# Substitutions in a minibinder against a Streptomyces cupin

Target, a cupin from Streptomyces: MAGDGFLVPPGRSRGGERRFLGDPLRMLVEGADTGGAFTAVELVHERGFSTPWHVHRNEDEALYVLDGELVVICGEERWEAGPGGFVHLPRSVPHGLKVVSESARILALCVPSGFEHFARDVADLRIGEETAHQLADIAGKYGVQVLGPLPER

Starting binder: SEEEEEDKLFAKFIRETVEEAEKELEELDEEYGLSEEEKRILENDIKQLKKQLVFMVAFIYQLRELRR

This is the structural model for those sequences.
Amino acid sequence: MAGDGFLVPPGRSRGGERRFLGDPLRMLVEGADTGGAFTAVELVHERGFSTPWHVHRNEDEALYVLDGELVVICGEERWEAGPGGFVHLPRSVPHGLKVVSESARILALCVPSGFEHFARDVADLRIGEETAHQLADIAGKYGVQVLGPLPER
Amino acid sequence: SEEEEEDKLFAKFIRETVEEAEKELEELDEEYGLSEEEKRILENDIKQLKKQLVFMVAFIYQLRELRR
Repeated sequence: MAGDGFLVPPGRSRGGERRFLGDPLRMLVEGADTGGAFTAVELVHERGFSTPWHVHRNEDEALYVLDGELVVICGEERWEAGPGGFVHLPRSVPHGLKVVSESARILALCVPSGFEHFARDVADLRIGEETAHQLADIAGKYGVQVLGPLPER
Repeated sequence: SEEEEEDKLFAKFIRETVEEAEKELEELDEEYGLSEEEKRILENDIKQLKKQLVFMVAFIYQLRELRR
């Protein structure tokens, strides 16, 4: 029940396997577990994956690189982050990332919680067919605004 | 509706762009005999292209919402 501690074993996900934008997502901790304080997930992306340039209205995001190499663009900054790197992405600041290694495995934290609802709503979309309008609507519902392609800094 | 027609046009654009990229990959493979690793890399690149196109169209939709 909410409030108890627990272990999510390596390779396991709470609530079964999930996808986010077509890529594997492991749900680790939801708002229901933390009284709304934060959400934690693990994501795996392959070479060439890039988020759009985007901004969150409702939550701060933090990334911890478990494996691989990222380029992160945040505001006017450009960072290269490898294993052990920690990235703080405050709300209201435009940002995005891309994977420059063969793959990357990333722990993502969102404060406060809420990301899991966005991820759940987009999980059934087949990205790249007739889903762009749906993605835009869902992103807007959860306070995510797409600003265009990721800048080349 | 206008919205439905626009969705179809964007979907067609995305589909045709991805299909052209896939055709180019096939032609490269026929001409150069790509390794399995090279094919996997390029197929993944096409997958990422598709995602980027979807994100761009989502951006356009959100921009149009702001105009209202």

All structures and outcomes described here are computed predictions, and none has been measured.

## 1. Ala58Tyr

Ala58, in the binder's second helix, lies against target Leu135 and Ala136. Tyrosine is predicted to be strongly deleterious and is not retained. The binder cannot be placed reliably, perhaps because the ring is too large for this site.

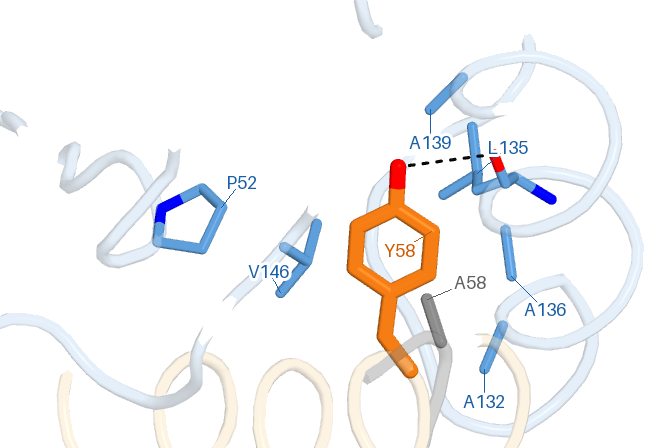
Ala58Tyr beside target Leu135, Ala136 and Val146, with the old side chain gray, the new one orange and target residues blue. These views use one predicted model apiece and draw its polar contacts as dashes; a bond that most other predictions lack is treated as absent in the text.

## 2. Gln62His

Binder Gln62, one turn further along, hydrogen-bonds to the target backbone at Ala136, Val144 and Val146. The calculation disfavors histidine, so glutamine stays. The pose becomes uncertain; a rigid imidazole probably cannot reproduce the flexible amide's bonding geometry.

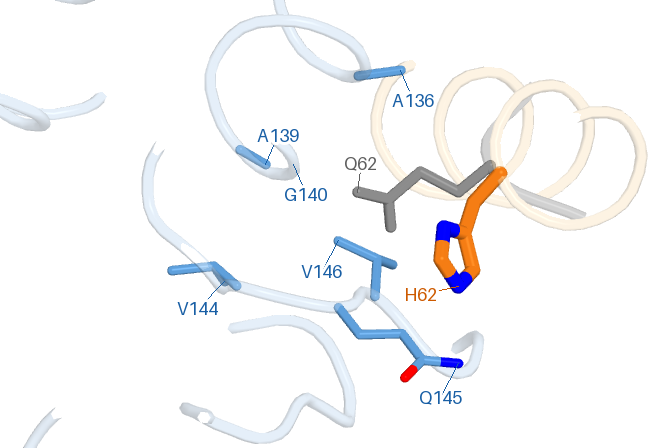
Gln62His with target Ala136, Val144 and Val146.

## 3. Ala11Arg

In the binder's first helix, Ala11 touches target Glu130. The substitution is predicted to be neutral and is set aside. Arginine also reaches target Glu129, but forms no salt bridge despite the complementary charge, and binder Glu3 loses its packing against target His133.

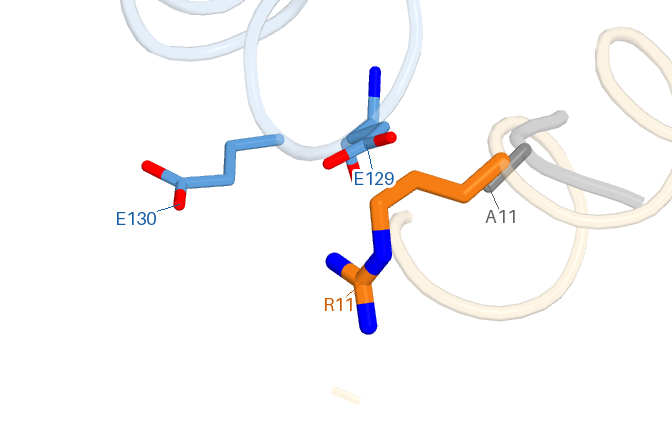
Ala11Arg with target Glu129 and Glu130.

## 4. Tyr61Leu

Tyr61, in the binder's second helix, rests on target Ala132 and His133. Leucine is favored by the calculation, giving the best design so far. It keeps these partners and adds target Ala136. Binder Glu6 and Asp7 gain contacts nearby, while Val54, Phe55 and Val57 lose some. The smaller side chain may let both binder helices settle around this target helix.

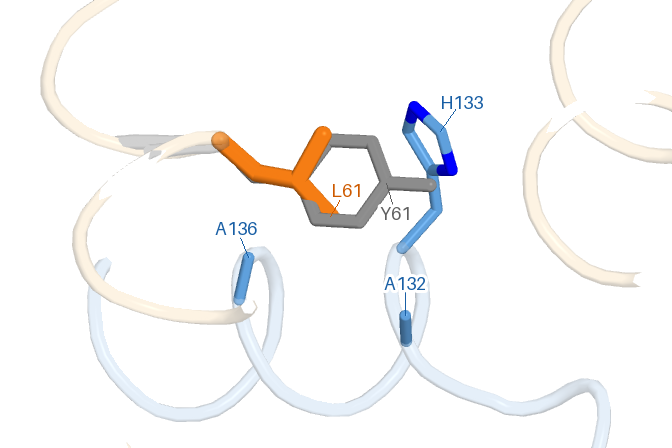
Tyr61Leu with target Ala132, His133 and Ala136.

## 5. Gln62Leu

In the Leu61 background, binder Gln62 bonds to the backbone of target Val144 and Val146 and touches Gln145. Leucine is predicted to be highly deleterious and is dropped. It contacts target Ala136 and Val146, but nonpolar packing apparently cannot replace the amide's hydrogen bonds.

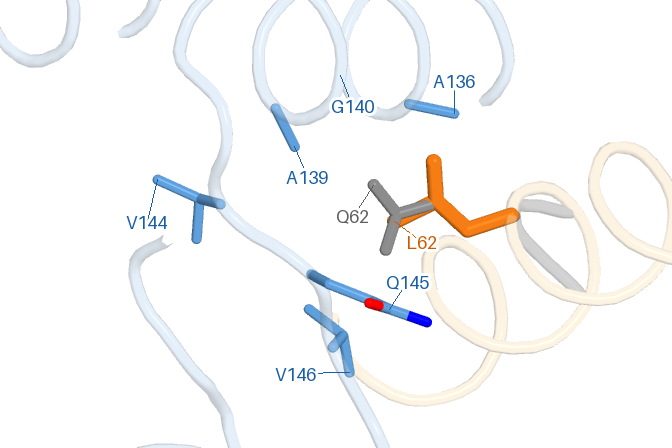
Gln62Leu with target Ala136, Val144, Gln145 and Val146.

## 6. Val54Ser

Val54, on the binder's second helix, sits against target Ile127. The calculation strongly disfavors serine, and valine remains. The hydroxyl bonds to the backbone of target Gly128, but the Ile127 contact disappears, as do backbone bonds made by binder Asn44 and Lys51. Nonpolar bulk seems more valuable here than a new hydrogen bond.

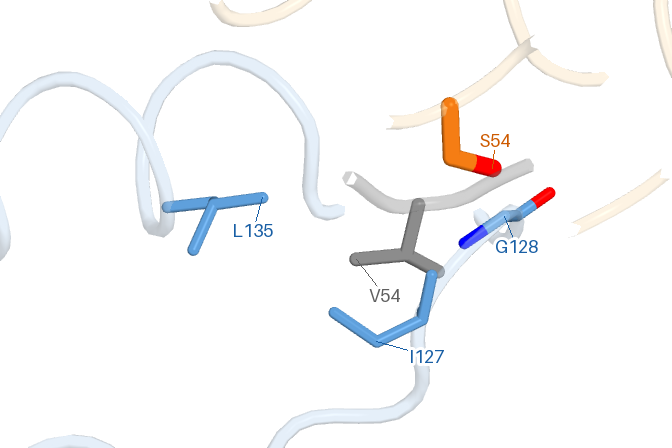
Val54Ser with target Ile127 and Gly128.

## 7. Glu6Gln

Glu6, in the binder's first helix, leans on target His133. A large deleterious effect is predicted, so the substitution is discarded. Glutamine holds no stable contact, and binder Glu3 and Asp7 also lose packing. Since the two side chains are similar in size, the negative charge may help position this helix.

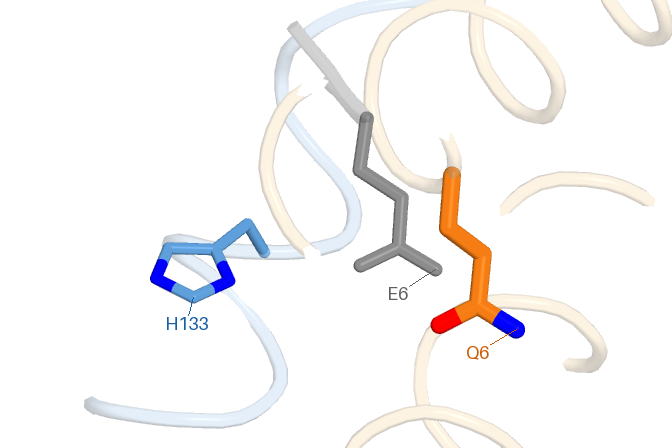
Glu6Gln with target His133.

## 8. Asp7Asn

The neighboring binder residue, Asp7, touches target Glu130, Ala132 and His133, and hydrogen-bonds to both the backbone and side chain of His133. Asparagine is heavily disfavored and is not adopted. It makes no lasting contact, and binder Glu3, Glu6 and Lys8 lose packing too. The carboxylate, a stronger acceptor than an amide, probably anchors the first helix.

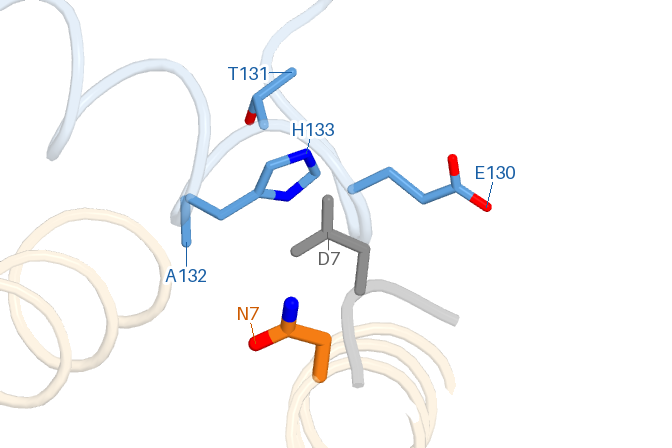
Asp7Asn with target Glu130, Ala132 and His133.

## 9. Gln62Gly

This substitution removes the binder side chain that bonds to the backbone of target Val144 and Val146. Glycine is predicted to be severely deleterious, and Gln62 is kept. The new residue only grazes target Ala136, and several first-helix contacts are lost. As with histidine and leucine, the missing amide is the likely cause, although glycine may also weaken the helix.

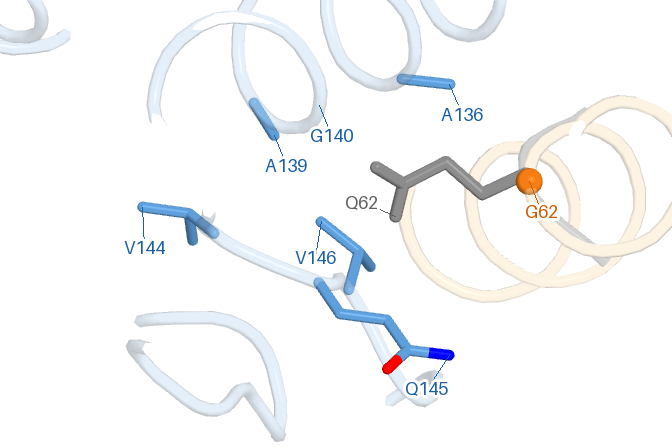
Gln62Gly with target Ala136, Val144 and Val146.

## 10. Asp7Gly

Here the binder gives up the carboxylate that hydrogen-bonds to target His133. The calculation disfavors this by a wide margin, leaving the best design so far unchanged. Gly7 has no persistent partner, and binder Glu6, Lys8 and Phe10 lose contacts, again suggesting that aspartate holds this helix against the target.

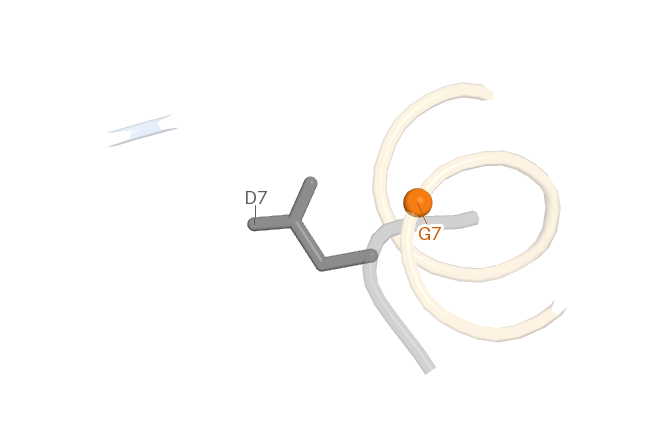
Asp7Gly, with the old binder laid onto the new pose and no target residue close enough to draw.

## 11. Phe55Leu

Phe55, in the binder's second helix, spans target Leu21, Thr51 and Pro52. Leucine is predicted to be strongly deleterious and is not carried forward. Of those partners it keeps only Pro52. A new salt bridge from binder Asp45 to target Arg47 does not compensate, suggesting that this patch needs the ring's broad surface.

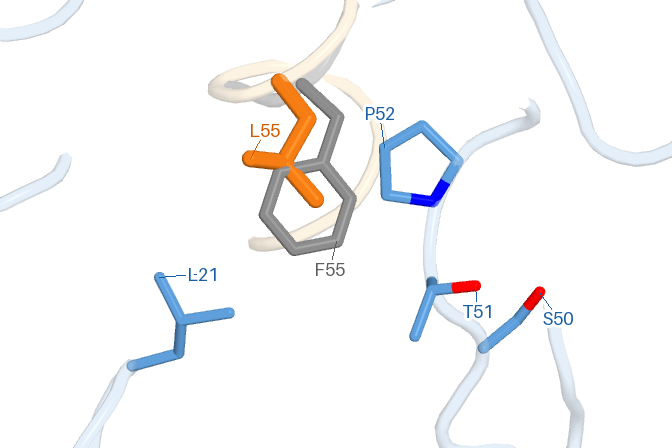
Phe55Leu with target Leu21, Thr51 and Pro52.

## 12. Ala58Val

In the best design so far, binder Ala58 touches only target Leu135. Valine is predicted to be beneficial and joins Leu61 in the design used from here on. It reaches target Leu135, Ala136 and Val146, while binder Asn44 gains contact with target Glu46. Valine plausibly fills a small hydrophobic space that cannot accommodate tyrosine.

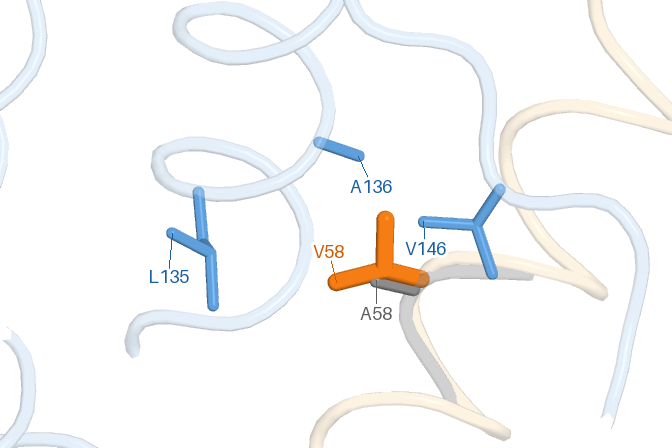
Ala58Val with target Leu135, Ala136 and Val146.

## 13. Arg40His

Arg40, early in the binder's second helix, has no consistent target partner. The predicted effect is neutral, and arginine is retained. Histidine merely brushes target Glu102, so this position probably contributes little to the interface.

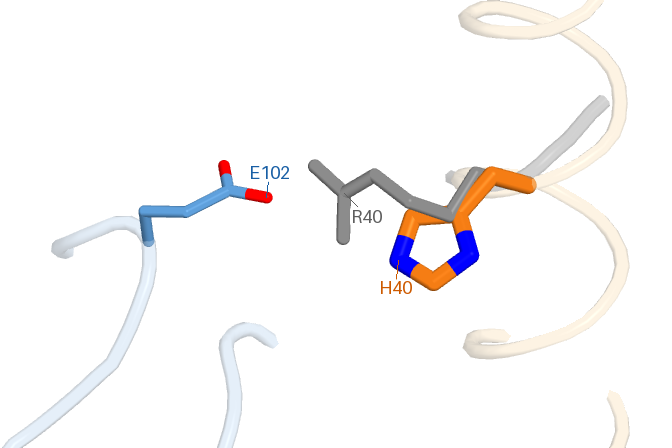
Arg40His with target Glu102.

## 14. Val54Thr

Binder Val54 still contacts target Ile127, and threonine swaps one of its methyl groups for a hydroxyl. The substitution is disfavored and is not kept. Threonine preserves the Ile127 contact and bonds to the backbone of target Gly128, but binder Asn44 and Gln52 lose their backbone bonds. As with serine, the hydroxyl may draw the helix into a less suitable position.

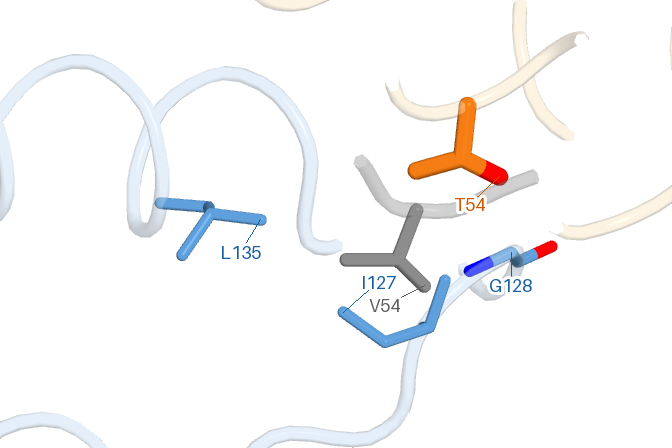
Val54Thr with target Ile127 and Gly128.

## 15. Asn44Tyr

Asn44, on the binder's second helix, touches target Glu46 and bonds to the backbone of Arg47. Tyrosine is predicted to be deleterious, so asparagine stays. The ring lies against target Arg47 and Gly48 without that bond, and the binder shifts, gaining salt bridges to target Glu129 and Glu130 but losing contacts from its own Glu3, Glu6 and Asp7. The compact amide likely helps set the pose.

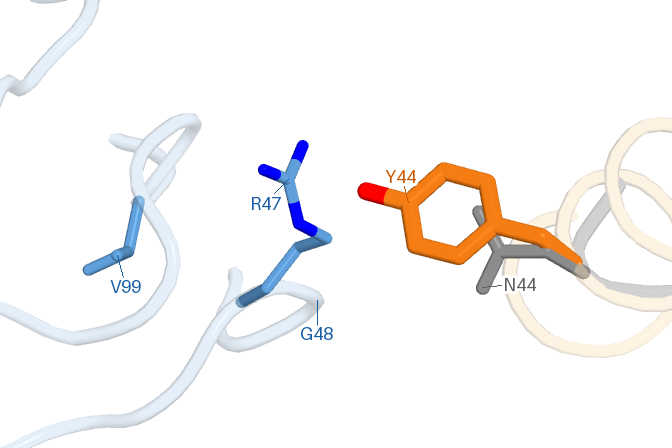
Asn44Tyr near target Arg47 and Gly48, with the old binder laid onto the new pose.

## 16. Lys50Arg

Lys50, in the binder's second helix, makes only glancing contact with target Ile127 and Gly128. The calculation is indifferent to arginine, which is not adopted. It bonds to the backbone of target Ile127, a gain possibly offset by binder Asn44 and Lys47 losing contact with target Glu46.

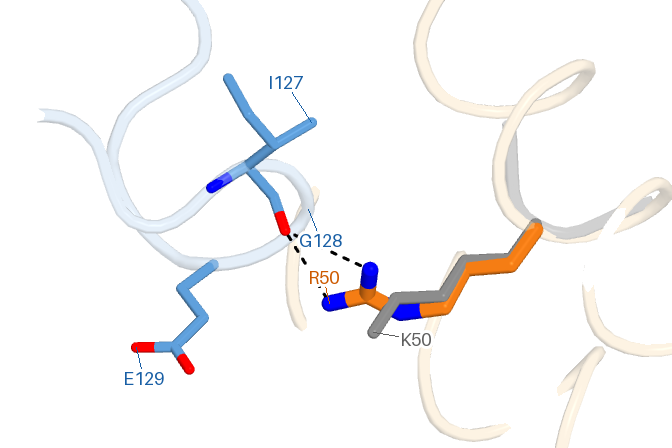
Lys50Arg with target Ile127 and Gly128.

## 17. Ala11Lys

Binder Ala11 now lies against target Glu129 and Glu130. Lysine is disfavored by the calculation, and alanine is kept. The new residue touches only Glu129, without a salt bridge, and binder Asp7 and Lys8 lose packing. Lysine may displace the first helix, though the contacts do not fully explain why arginine was tolerated in the earlier background.

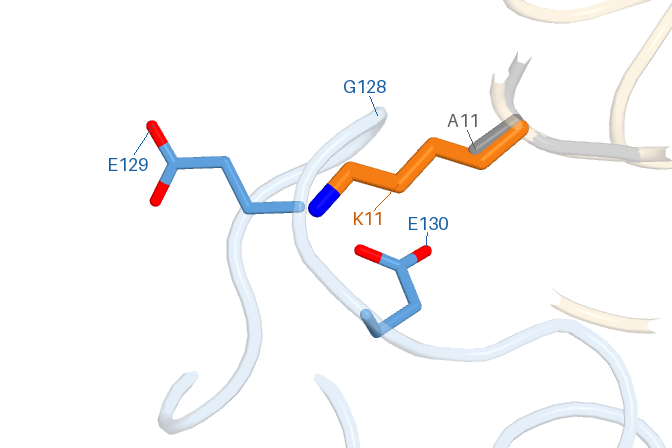
Ala11Lys with target Glu129 and Glu130.

## The final design and what the target favors

The best design overall carries Ala58Val+Tyr61Leu. It is predicted to be far better than the starting binder, and its interface is modelled with confidence.

Final binder: SEEEEEDKLFAKFIRETVEEAEKELEELDEEYGLSEEEKRILENDIKQLKKQLVFMVVFILQLRELRR

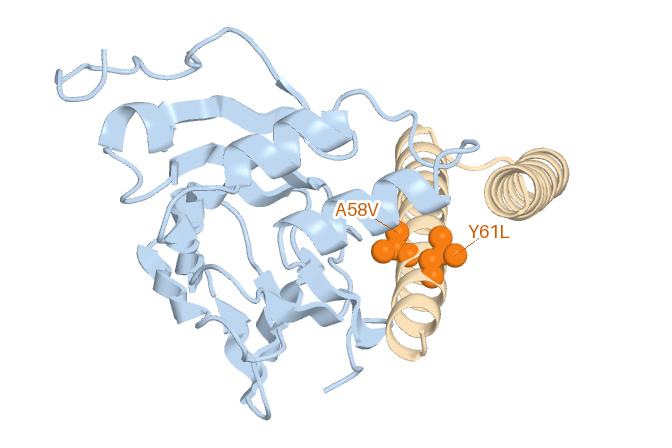
The final complex, with the target pale blue, the binder pale orange and the substituted side chains as orange spheres.

The predictions favor closely sized nonpolar side chains along the binder's second helix: valine at 54 against target Ile127, phenylalanine at 55 across Leu21, Thr51 and Pro52, valine at 58 among Leu135, Ala136 and Val146, and leucine at 61 on Ala132, His133 and Ala136.

They also favor specific polar anchors on the binder. Gln62 and Asn44 offer amides to the target backbone, at Val144 and Val146 and at Arg47 respectively, while acidic Glu6 and Asp7 hold the first helix beside target His133. Binder Gln48, Lys51, Gln52 and Phe59 also line the interface, but their importance is untested.

The calculations argue against tyrosine at binder positions 44 and 58, a hydroxyl at 54, a smaller side chain at 55, replacing Gln62, and removing the charge at 6 or 7. Positions 40 and 50 tolerate the substitutions tried, and adding positive charge at 11 brings no predicted benefit despite the nearby target glutamates.